# A nanobody interface on a DUF4219 protein from *Puccinia striiformis*

The surface covered by the starting nanobody comprised a short strand near the target's N-terminus, the loop after it, and a helical face further along the chain. The target was a DUF4219 domain-containing protein from the rust fungus *Puccinia striiformis*. All structures and binding outcomes here were computed, and none came from an assay.

Target sequence: MADYEAQTGKTNIPLLMETNFLQWSLRMLAYLRHLALSKYVLEPPLLGLAGAAAAAVATKHAEVVHILMNHIHETVFKTVVTPDIAEDPHAIWESIQSRFASASVNNKGRVWLRFM

Starting nanobody: QVQLQESGGGLVQAGGSLRLSCAASGSISSINPMGWYRQAPGKQRELVAAISSSGITIYANSVKGRFTISRDNAANTVYLQMNSLKPEDTAVYYCNVNIEGPGDTVDYYWGQGTQVTVSS

Predicted structure:
Amino acid sequence: MADYEAQTGKTNIPLLMETNFLQWSLRMLAYLRHLALSKYVLEPPLLGLAGAAAAAVATKHAEVVHILMNHIHETVFKTVVTPDIAEDPHAIWESIQSRFASASVNNKGRVWLRFM
Amino acid sequence: QVQLQESGGGLVQAGGSLRLSCAASGSISSINPMGWYRQAPGKQRELVAAISSSGITIYANSVKGRFTISRDNAANTVYLQMNSLKPEDTAVYYCNVNIEGPGDTVDYYWGQGTQVTVSS
Repeated sequence: MADYEAQTGKTNIPLLMETNFLQWSLRMLAYLRHLALSKYVLEPPLLGLAGAAAAAVATKHAEVVHILMNHIHETVFKTVVTPDIAEDPHAIWESIQSRFASASVNNKGRVWLRFM
Repeated sequence: QVQLQESGGGLVQAGGSLRLSCAASGSISSINPMGWYRQAPGKQRELVAAISSSGITIYANSVKGRFTISRDNAANTVYLQMNSLKPEDTAVYYCNVNIEGPGDTVDYYWGQGTQVTVSS
């Protein structure tokens, strides 16, 4: 017997686009917090783990990365996720913040970025 | 409306191989990513692999080096080549796709699942 739901569903989190970073970020973080997964984007990965502990963390990392991938528009995905960070949800989150914190700052204070 | 059609599951001896396919049809613009989950009895559904439209892949740690995900963007079809199968790979495997929904939503779809059983 499969435990899966036979129904389609939806989240109230949009696909990340150039124009919705703040809304996306707040809703994504709230969603991850609800699942008790927010630490995997907010905190650097733990170092020195081995064996079963490392495997358990790797499983959580893959879950979080997949959630992020499901909510990033394809035109943005290439600019924020590269193969070298694709297994590190914290690095992906930081890449998104860096890409869109500049765009958010640019949208809120476009003149500011041009003068730096 | 999206319909997902999975195939390729079955019974196989340990060390063997299977190839899963999932074709998405219907209102299928903007599918990204496509992926596979699995659920064994008494366990939570877990990600196995996912692939973006640009070819970025993610694998569960337990399947790296043994499973390969690929996709045909023109056919909106995702594949999972499963090699060196182990009894612990026994599960129902589910195809998953996500589509841009109206407004501020993402609509997600699951297949019905296909059973993979690996005997030792």

Numbering is sequential along each chain and follows no antibody scheme. Every mutation was made in the nanobody, and each variant was compared with the parent sequence, meaning the best design up to that point.

## CDR3 and the target's N-terminal strand

The first variant was p.Ile58Tyr+p.Tyr108His. In CDR2, Ile58 lay against target Val65 and Met69, while CDR3's Tyr108 ran along target Gly9 to Thr11, hydrogen-bonding to Gly9 backbone to backbone. The pair pushed predicted binding sharply downward. No reliable pose emerged, and either mutation could have been responsible.

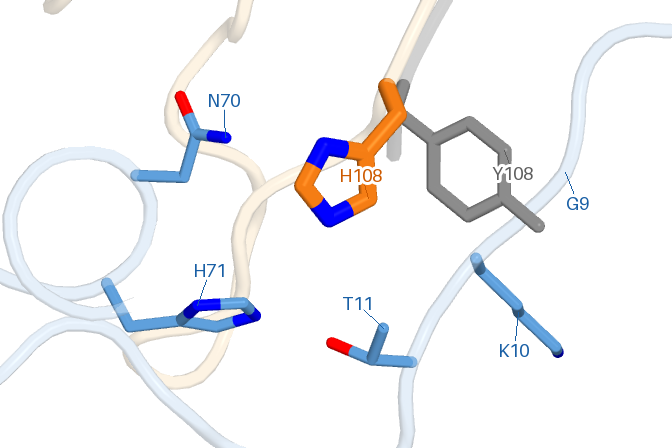
p.Tyr108His laid onto the parent's pose near target Gly9 to Thr11, with the old side chain gray, the new one orange and target residues blue. In every panel, a dashed line is a polar contact in that particular model; the text counts only contacts that most of the models share.

In p.Tyr59Asn+p.Val106Thr, Tyr59 had only grazed target Ala62, whereas Val106 paired with the backbone of target Thr11 and touched Leu15 and His71. In silico, affinity improved over the parent sequence. Thr106 kept those contacts and added hydrogen bonds to the backbones of target Ile13 and Leu15, while Asn59 made no lasting contact. Threonine's hydroxyl, on a valine-like shape, probably suited this exposed backbone, although it was not tested alone. Both mutations were carried forward.

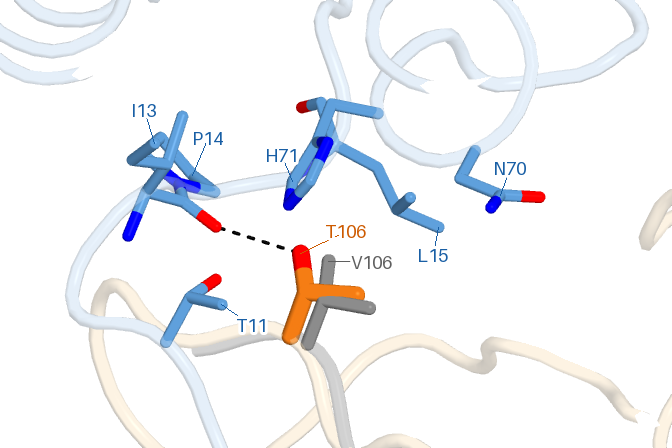
p.Val106Thr beside target Thr11, Ile13, Leu15 and His71.

Next came p.Pro33Tyr+p.Asn59Tyr+p.Ile99Val+p.Tyr108Asp. Pro33 rested on target Met69, Asn59 had no steady partner, Ile99 brushed target Leu15, and Tyr108 spanned target Tyr4, Glu5 and Thr8 to Thr11. Variant and parent were predicted to bind about equally, and the parent was kept. The pose differed, however: Tyr33 met target Leu22, Gln23 and Leu26, and Asp108 formed a salt bridge with the target's Lys108. The tie therefore said little about the original site.

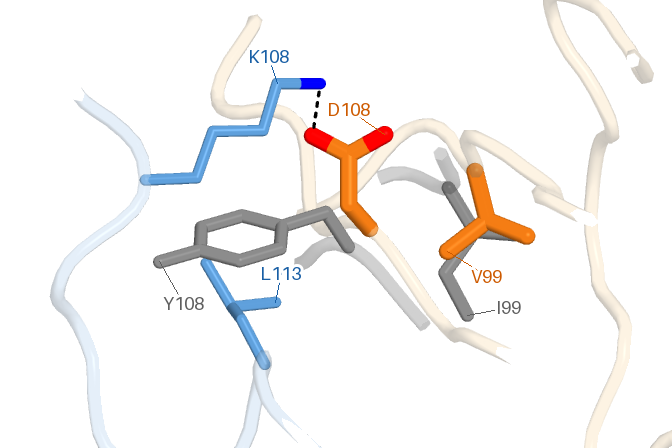
p.Tyr108Asp and p.Ile99Val, with the parent laid onto the new pose near target Lys108 and Leu113.

On its own, p.Tyr108Asp removed the ring that lay along the target's strand. Modelled binding fell steeply, and no dependable pose was found. A short, charged side chain presumably could not replace the ring's broad contact at this site.

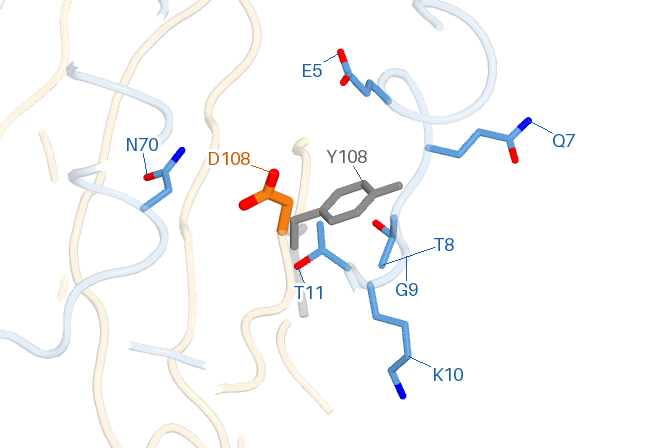
p.Tyr108Asp laid onto the parent's pose beside target Glu5 and Gln7 to Thr11.

## The CDR loops across the strand and helical face

The variant p.Ile56Thr+p.Asn98Leu+p.Thr105Glu+p.Tyr109Ser altered Ile56, which touched target Phe77, Thr82 and Pro83, and three CDR3 residues that met target Asn70, Lys10 and Thr8, respectively. Computed affinity declined relative to the parent. The nanobody shifted, placing Thr56 against target Leu29 and Ala30 and Leu98 against target Leu22 and Gln23. Several original contacts may have been weakened at once.

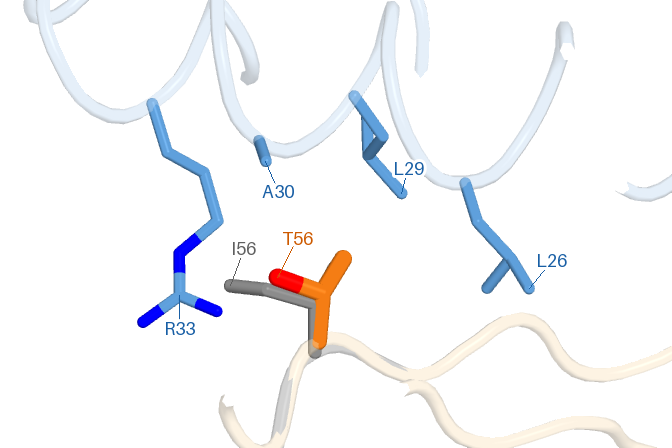
p.Ile56Thr, with the parent laid onto the new pose near target Leu26, Leu29, Ala30 and Arg33.

In p.Pro33Gly+p.Asn96Ser+p.Asp104Ser+p.Tyr109Asp, the old residues had contacted target Met69 (Pro33), His66 and Asn70 (Asn96, faintly), Gln23 and Arg27 (Asp104), and Thr8 (Tyr109). The variant was predicted to bind far more weakly than the parent. Without a credible pose, the loss could not be assigned to any one mutation.

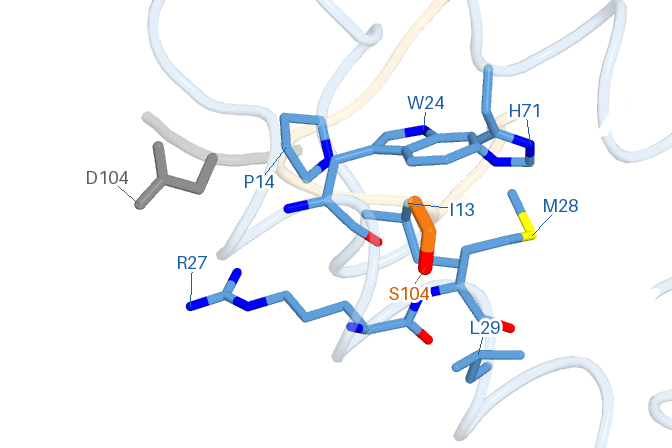
p.Asp104Ser laid onto the parent's pose near target Ile13, Pro14 and Arg27.

The combination p.Pro33Lys+p.Asn59Tyr+p.Glu100Leu+p.Thr106Val replaced Pro33 at target Met69, the unengaged Asn59, Glu100 at target Leu15 and Met17, and Thr106 along target Thr11 to Leu15. It drove expected binding far downward, leaving the pose unresolved. Tyr59 and Val106 had been accommodated in the starting design, so Lys33 or Leu100 seemed the likelier source of disruption.

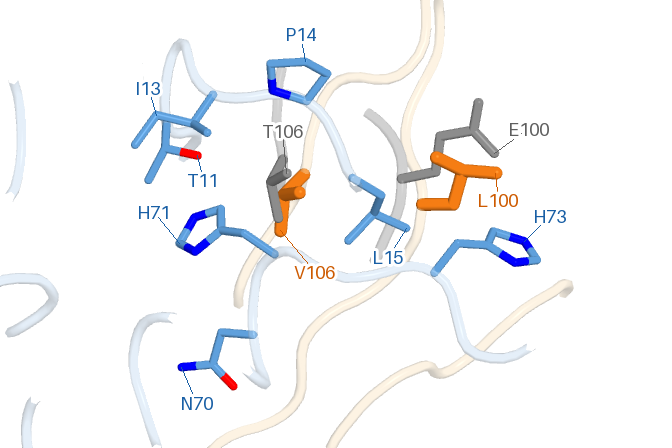
p.Thr106Val and p.Glu100Leu with target Thr11, Ile13, Leu15 and His71.

With p.Pro33Leu+p.Ser54Gly+p.Asp104Gly+p.Tyr108Asp, the contacts concerned were Pro33's with target Met69, Ser54's slight ones with target Glu74 and Phe77, Asp104's with target Gln23 and Arg27, and Tyr108's with the strand. In silico, affinity dropped far below the parent's. No convincing pose formed, as with Asp108 alone, so little could be inferred about the other mutations.

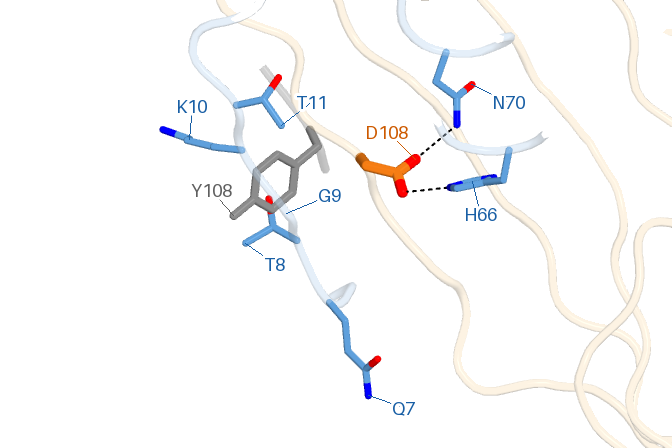
p.Tyr108Asp near target Gln7 to Thr11, His66 and Asn70.

In p.Asn32Asp+p.Ser52Ala+p.Asp107Glu+p.Tyr108Gln, Asn32 had lacked a steady partner, Ser52 touched target Phe77, Asp107 formed a salt bridge with target Lys10, and Tyr108 covered the strand. Against the parent, this variant was the weaker predicted binder. In a different pose, Ala52 met target Leu26, Gln108 skimmed target Thr19, and Asp32 and Glu107 held no stable contact. Loss of the ring may have released CDR3 from the strand.

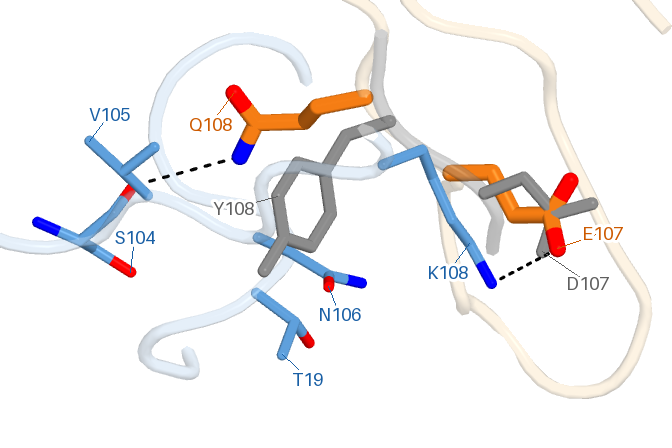
p.Tyr108Gln and p.Asp107Glu, with the parent laid onto the new pose near target Thr19 and Ser104 to Asn106.

The pair p.Ser54Asn+p.Tyr108Asn changed a serine at the margin of target Glu74 and Phe77, along with the tyrosine on the strand. It lowered computed binding greatly and gave no trustworthy pose. This resembled the Asp108 result and suggested that charge was not the whole explanation, though Asn54 may have contributed.

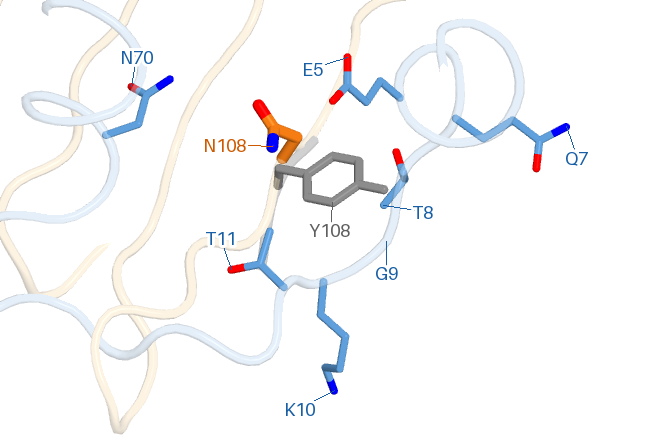
p.Tyr108Asn laid onto the parent's pose beside target Glu5 and Gln7 to Thr11.

## CDR1, CDR2 and the tip of CDR3

The single mutation p.Pro33Ser replaced the CDR1 proline resting on target Met69. Modelled affinity improved greatly over the parent sequence. Ser33 kept that contact and hydrogen-bonded to target Asn70, while the nanobody's Asn32 and Asn98 gained hydrogen bonds to the target's Met69 backbone and Asn70, respectively. A small hydroxyl-bearing residue, free of proline's backbone constraint, probably let the loop settle against the helix. The mutation was carried forward.

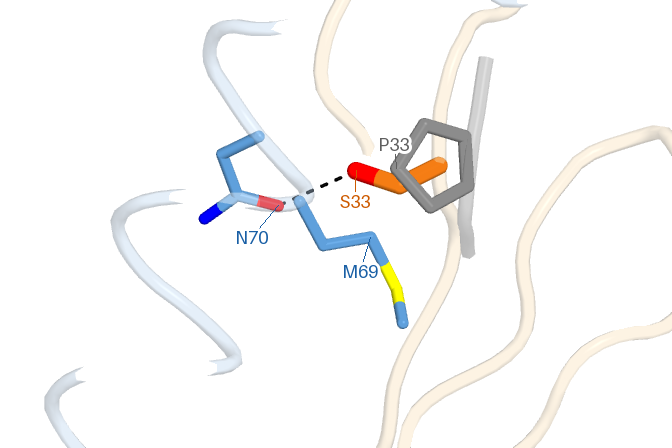
p.Pro33Ser beside target Met69 and Asn70.

In p.Ile51Ser+p.Ser54Val+p.Asp104Gly+p.Thr105Ser, Ile51 had grazed target Met69, Ser54 and Asp104 hydrogen-bonded to target Glu74 and Gln23, respectively, and Thr105 touched target Lys10. The variant was expected to bind more weakly than its parent. Val54 lay against target Glu74, Phe77 and Lys78, but the other new residues made only glancing contact. The lost hydrogen bonds were a plausible cause.

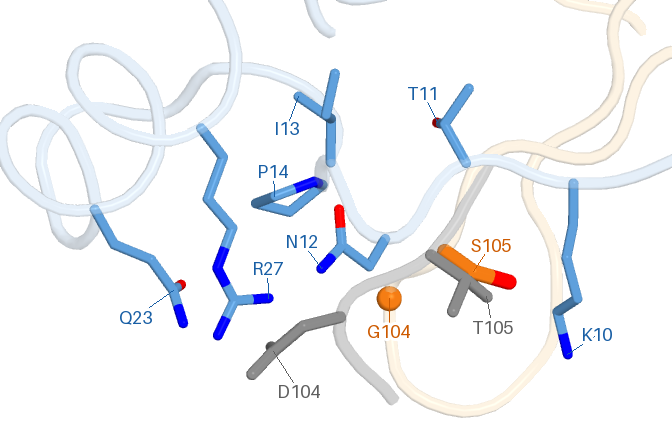
p.Asp104Gly and p.Thr105Ser near target Lys10 to Pro14, Gln23 and Arg27.

The variant p.Ala50Leu+p.Ile51Gln+p.Asp107Lys+p.Tyr108Phe changed Ala50 at target His66, Ile51 near target Met69, Asp107 near target Gly9 and Lys10, and Tyr108, which hydrogen-bonded to the backbone of target Tyr4. Predicted binding moved downward. Phe108 kept the backbone bond to Gly9 but lay against target Asn70 and His71, and Leu50 met target Met69. The missing hydroxyl, added bulk at position 50, or a positive charge near Lys10 could each have mattered.

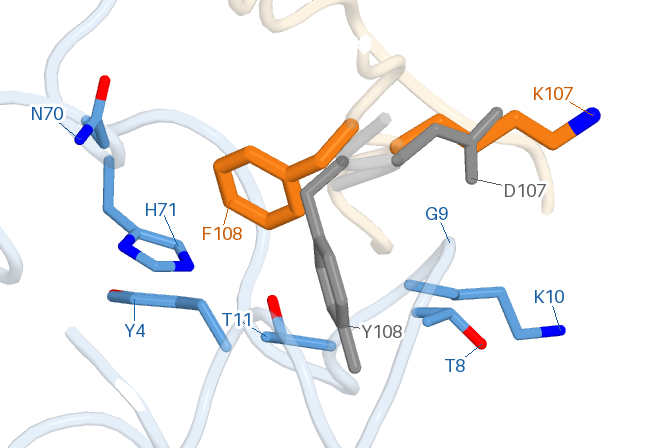
p.Tyr108Phe and p.Asp107Lys with target Tyr4, Thr8 to Thr11, Asn70 and His71.

Alone, p.Asp104Leu replaced a residue that touched target Pro14 and hydrogen-bonded to target Gln23. In silico, affinity declined sharply. Leu104 only brushed target Thr11 to Pro14, Gln23 and Arg27, apparently giving up a polar interaction without finding a hydrophobic seat.

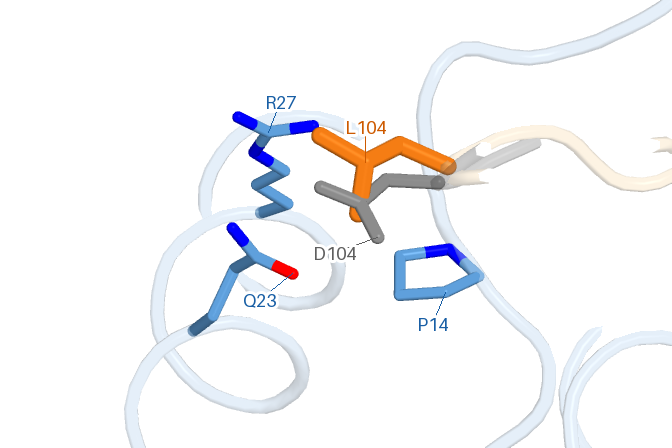
p.Asp104Leu beside target Pro14, Gln23 and Arg27.

## The strand's edge and the central helix

The mutation p.Tyr108Trp enlarged a ring that reached target Tyr4, Glu5 and Gln7 to Thr11. The variant bound more weakly than the parent in the model. Trp108 preserved the Gly9 backbone bond but covered only target Thr8 to Lys10, and lost the hydrogen bond to Tyr4. In this background, the indole seemed to fit less well.

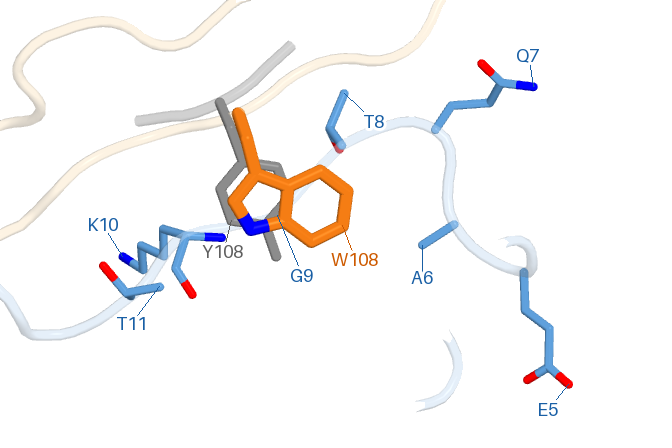
p.Tyr108Trp alongside target Glu5 to Thr11.

Tyr108, on the strand, changed again in p.Asn32Phe+p.Ile56Leu+p.Ile58Pro+p.Tyr108Trp. Asn32 had touched target Leu15 and hydrogen-bonded to the Met69 and Ile72 backbones, Ile56 met target Phe77 and Pro83, and Ile58 met target Val65, His66, Met69 and Ala86. The set pushed computed binding steeply downward. Phe32 kept only Leu15 and Pro58 only Met69, and Leu56 disengaged, although Trp108 stayed on the strand. Proline may have distorted CDR2 and loosened its hold on the helical face.

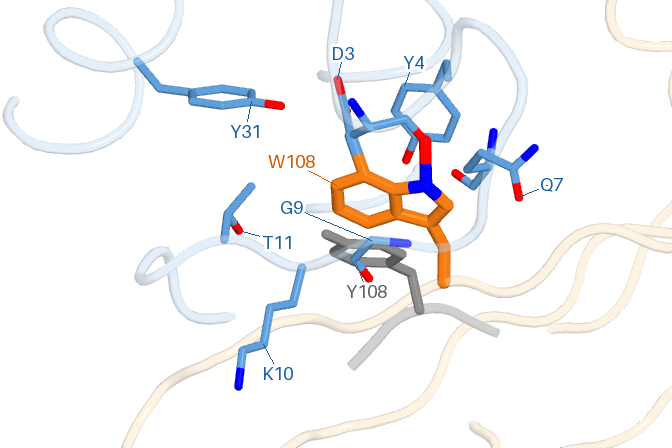
p.Tyr108Trp near target Tyr4, Gln7, Gly9 to Thr11 and Tyr31.

In p.Asn32Leu+p.Ile58Leu+p.Asp107Glu+p.Tyr108Trp, Asn32, Ile58 and Tyr108 began with those same contacts, and Asp107 skimmed target Gly9 and Lys10. Predicted affinity improved over the parent sequence. Leu32 touched target Leu15, Leu58 retained Val65, His66 and Met69, Glu107 lay against Lys10, and Trp108 covered Gly9 to Thr11. The nanobody's Ser33, Gln44 and Glu46 gained hydrogen bonds to target His66, Lys60 and Thr59, respectively. Since Trp108 alone had been unfavorable, the gain probably came from its companions or from the combination. All four were carried forward.

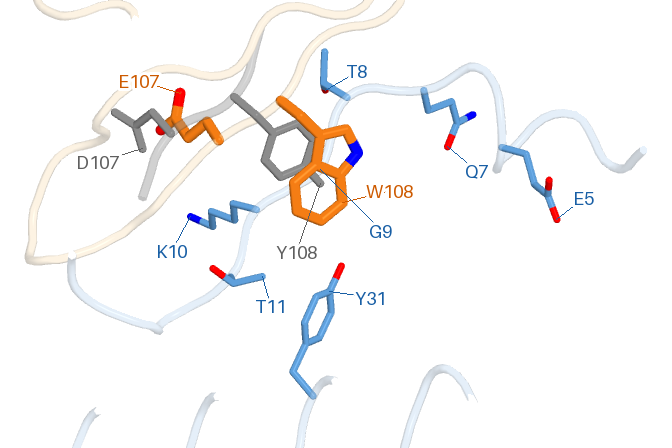
p.Tyr108Trp and p.Asp107Glu with target Gln7 to Thr11 and Tyr31.

The pair p.Ser54Arg+p.Asn98Tyr replaced residues hydrogen-bonded to target Glu74 and Asn70, respectively. This variant was predicted to bind far more weakly than the parent. Arg54 bonded to the Glu74 backbone without forming a salt bridge, and Tyr98 lay against target His66 and Asn70 without a hydrogen bond. The larger side chains may have crowded a closely fitted polar surface.

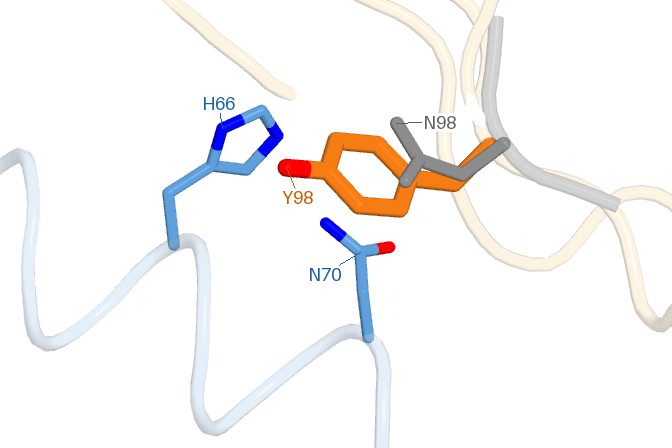
p.Asn98Tyr beside target His66 and Asn70.

## What the target favored

The best design overall carried p.Asn32Leu+p.Pro33Ser+p.Ile58Leu+p.Tyr59Asn+p.Val106Thr+p.Asp107Glu+p.Tyr108Trp. It was predicted to bind far better than the starting nanobody, with a confidently modelled interface.

Final nanobody: QVQLQESGGGLVQAGGSLRLSCAASGSISSILSMGWYRQAPGKQRELVAAISSSGITLNANSVKGRFTISRDNAANTVYLQMNSLKPEDTAVYYCNVNIEGPGDTTEWYWGQGTQVTVSS

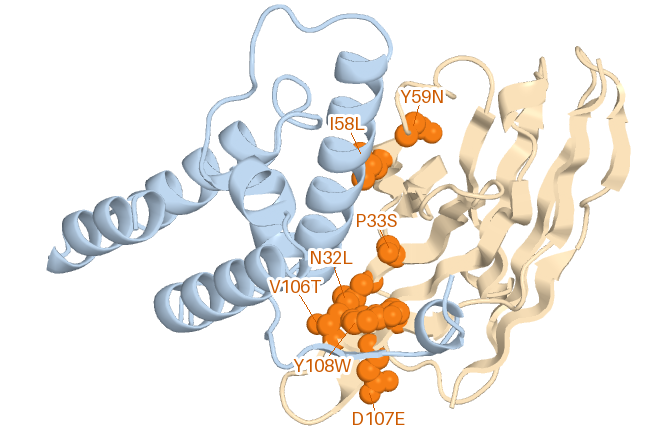
The final complex, with the target pale blue, the nanobody pale orange and side chains differing from the start as orange spheres.

The predictions favored a CDR3 that paired backbone to backbone with target Gly9 and Thr11. It was best served by threonine at nanobody position 106, an acidic residue at 107 beside target Lys10, and a large aromatic at 108, either tyrosine or, in the right company, tryptophan. Aspartate was preferred at 104, near target Pro14.

On the helical face, the predictions favored compact hydrogen-bonding residues: Ser33 and Asn98 at target Asn70, and Ser54 at target Glu74. Aliphatic side chains at 56 and 58 covered target Val65, Met69 and Phe77. The framework contributed too, with Tyr37 bonded to target His66 and Lys64 salt-bridged to target Glu87.

The clearest things to avoid were aspartate at 108, leucine at 104 and retaining proline at 33. Other non-aromatic polar residues at 108, proline at 58 and bulky residues at 54 and 98 were also disfavored, though only on the evidence of combined mutations.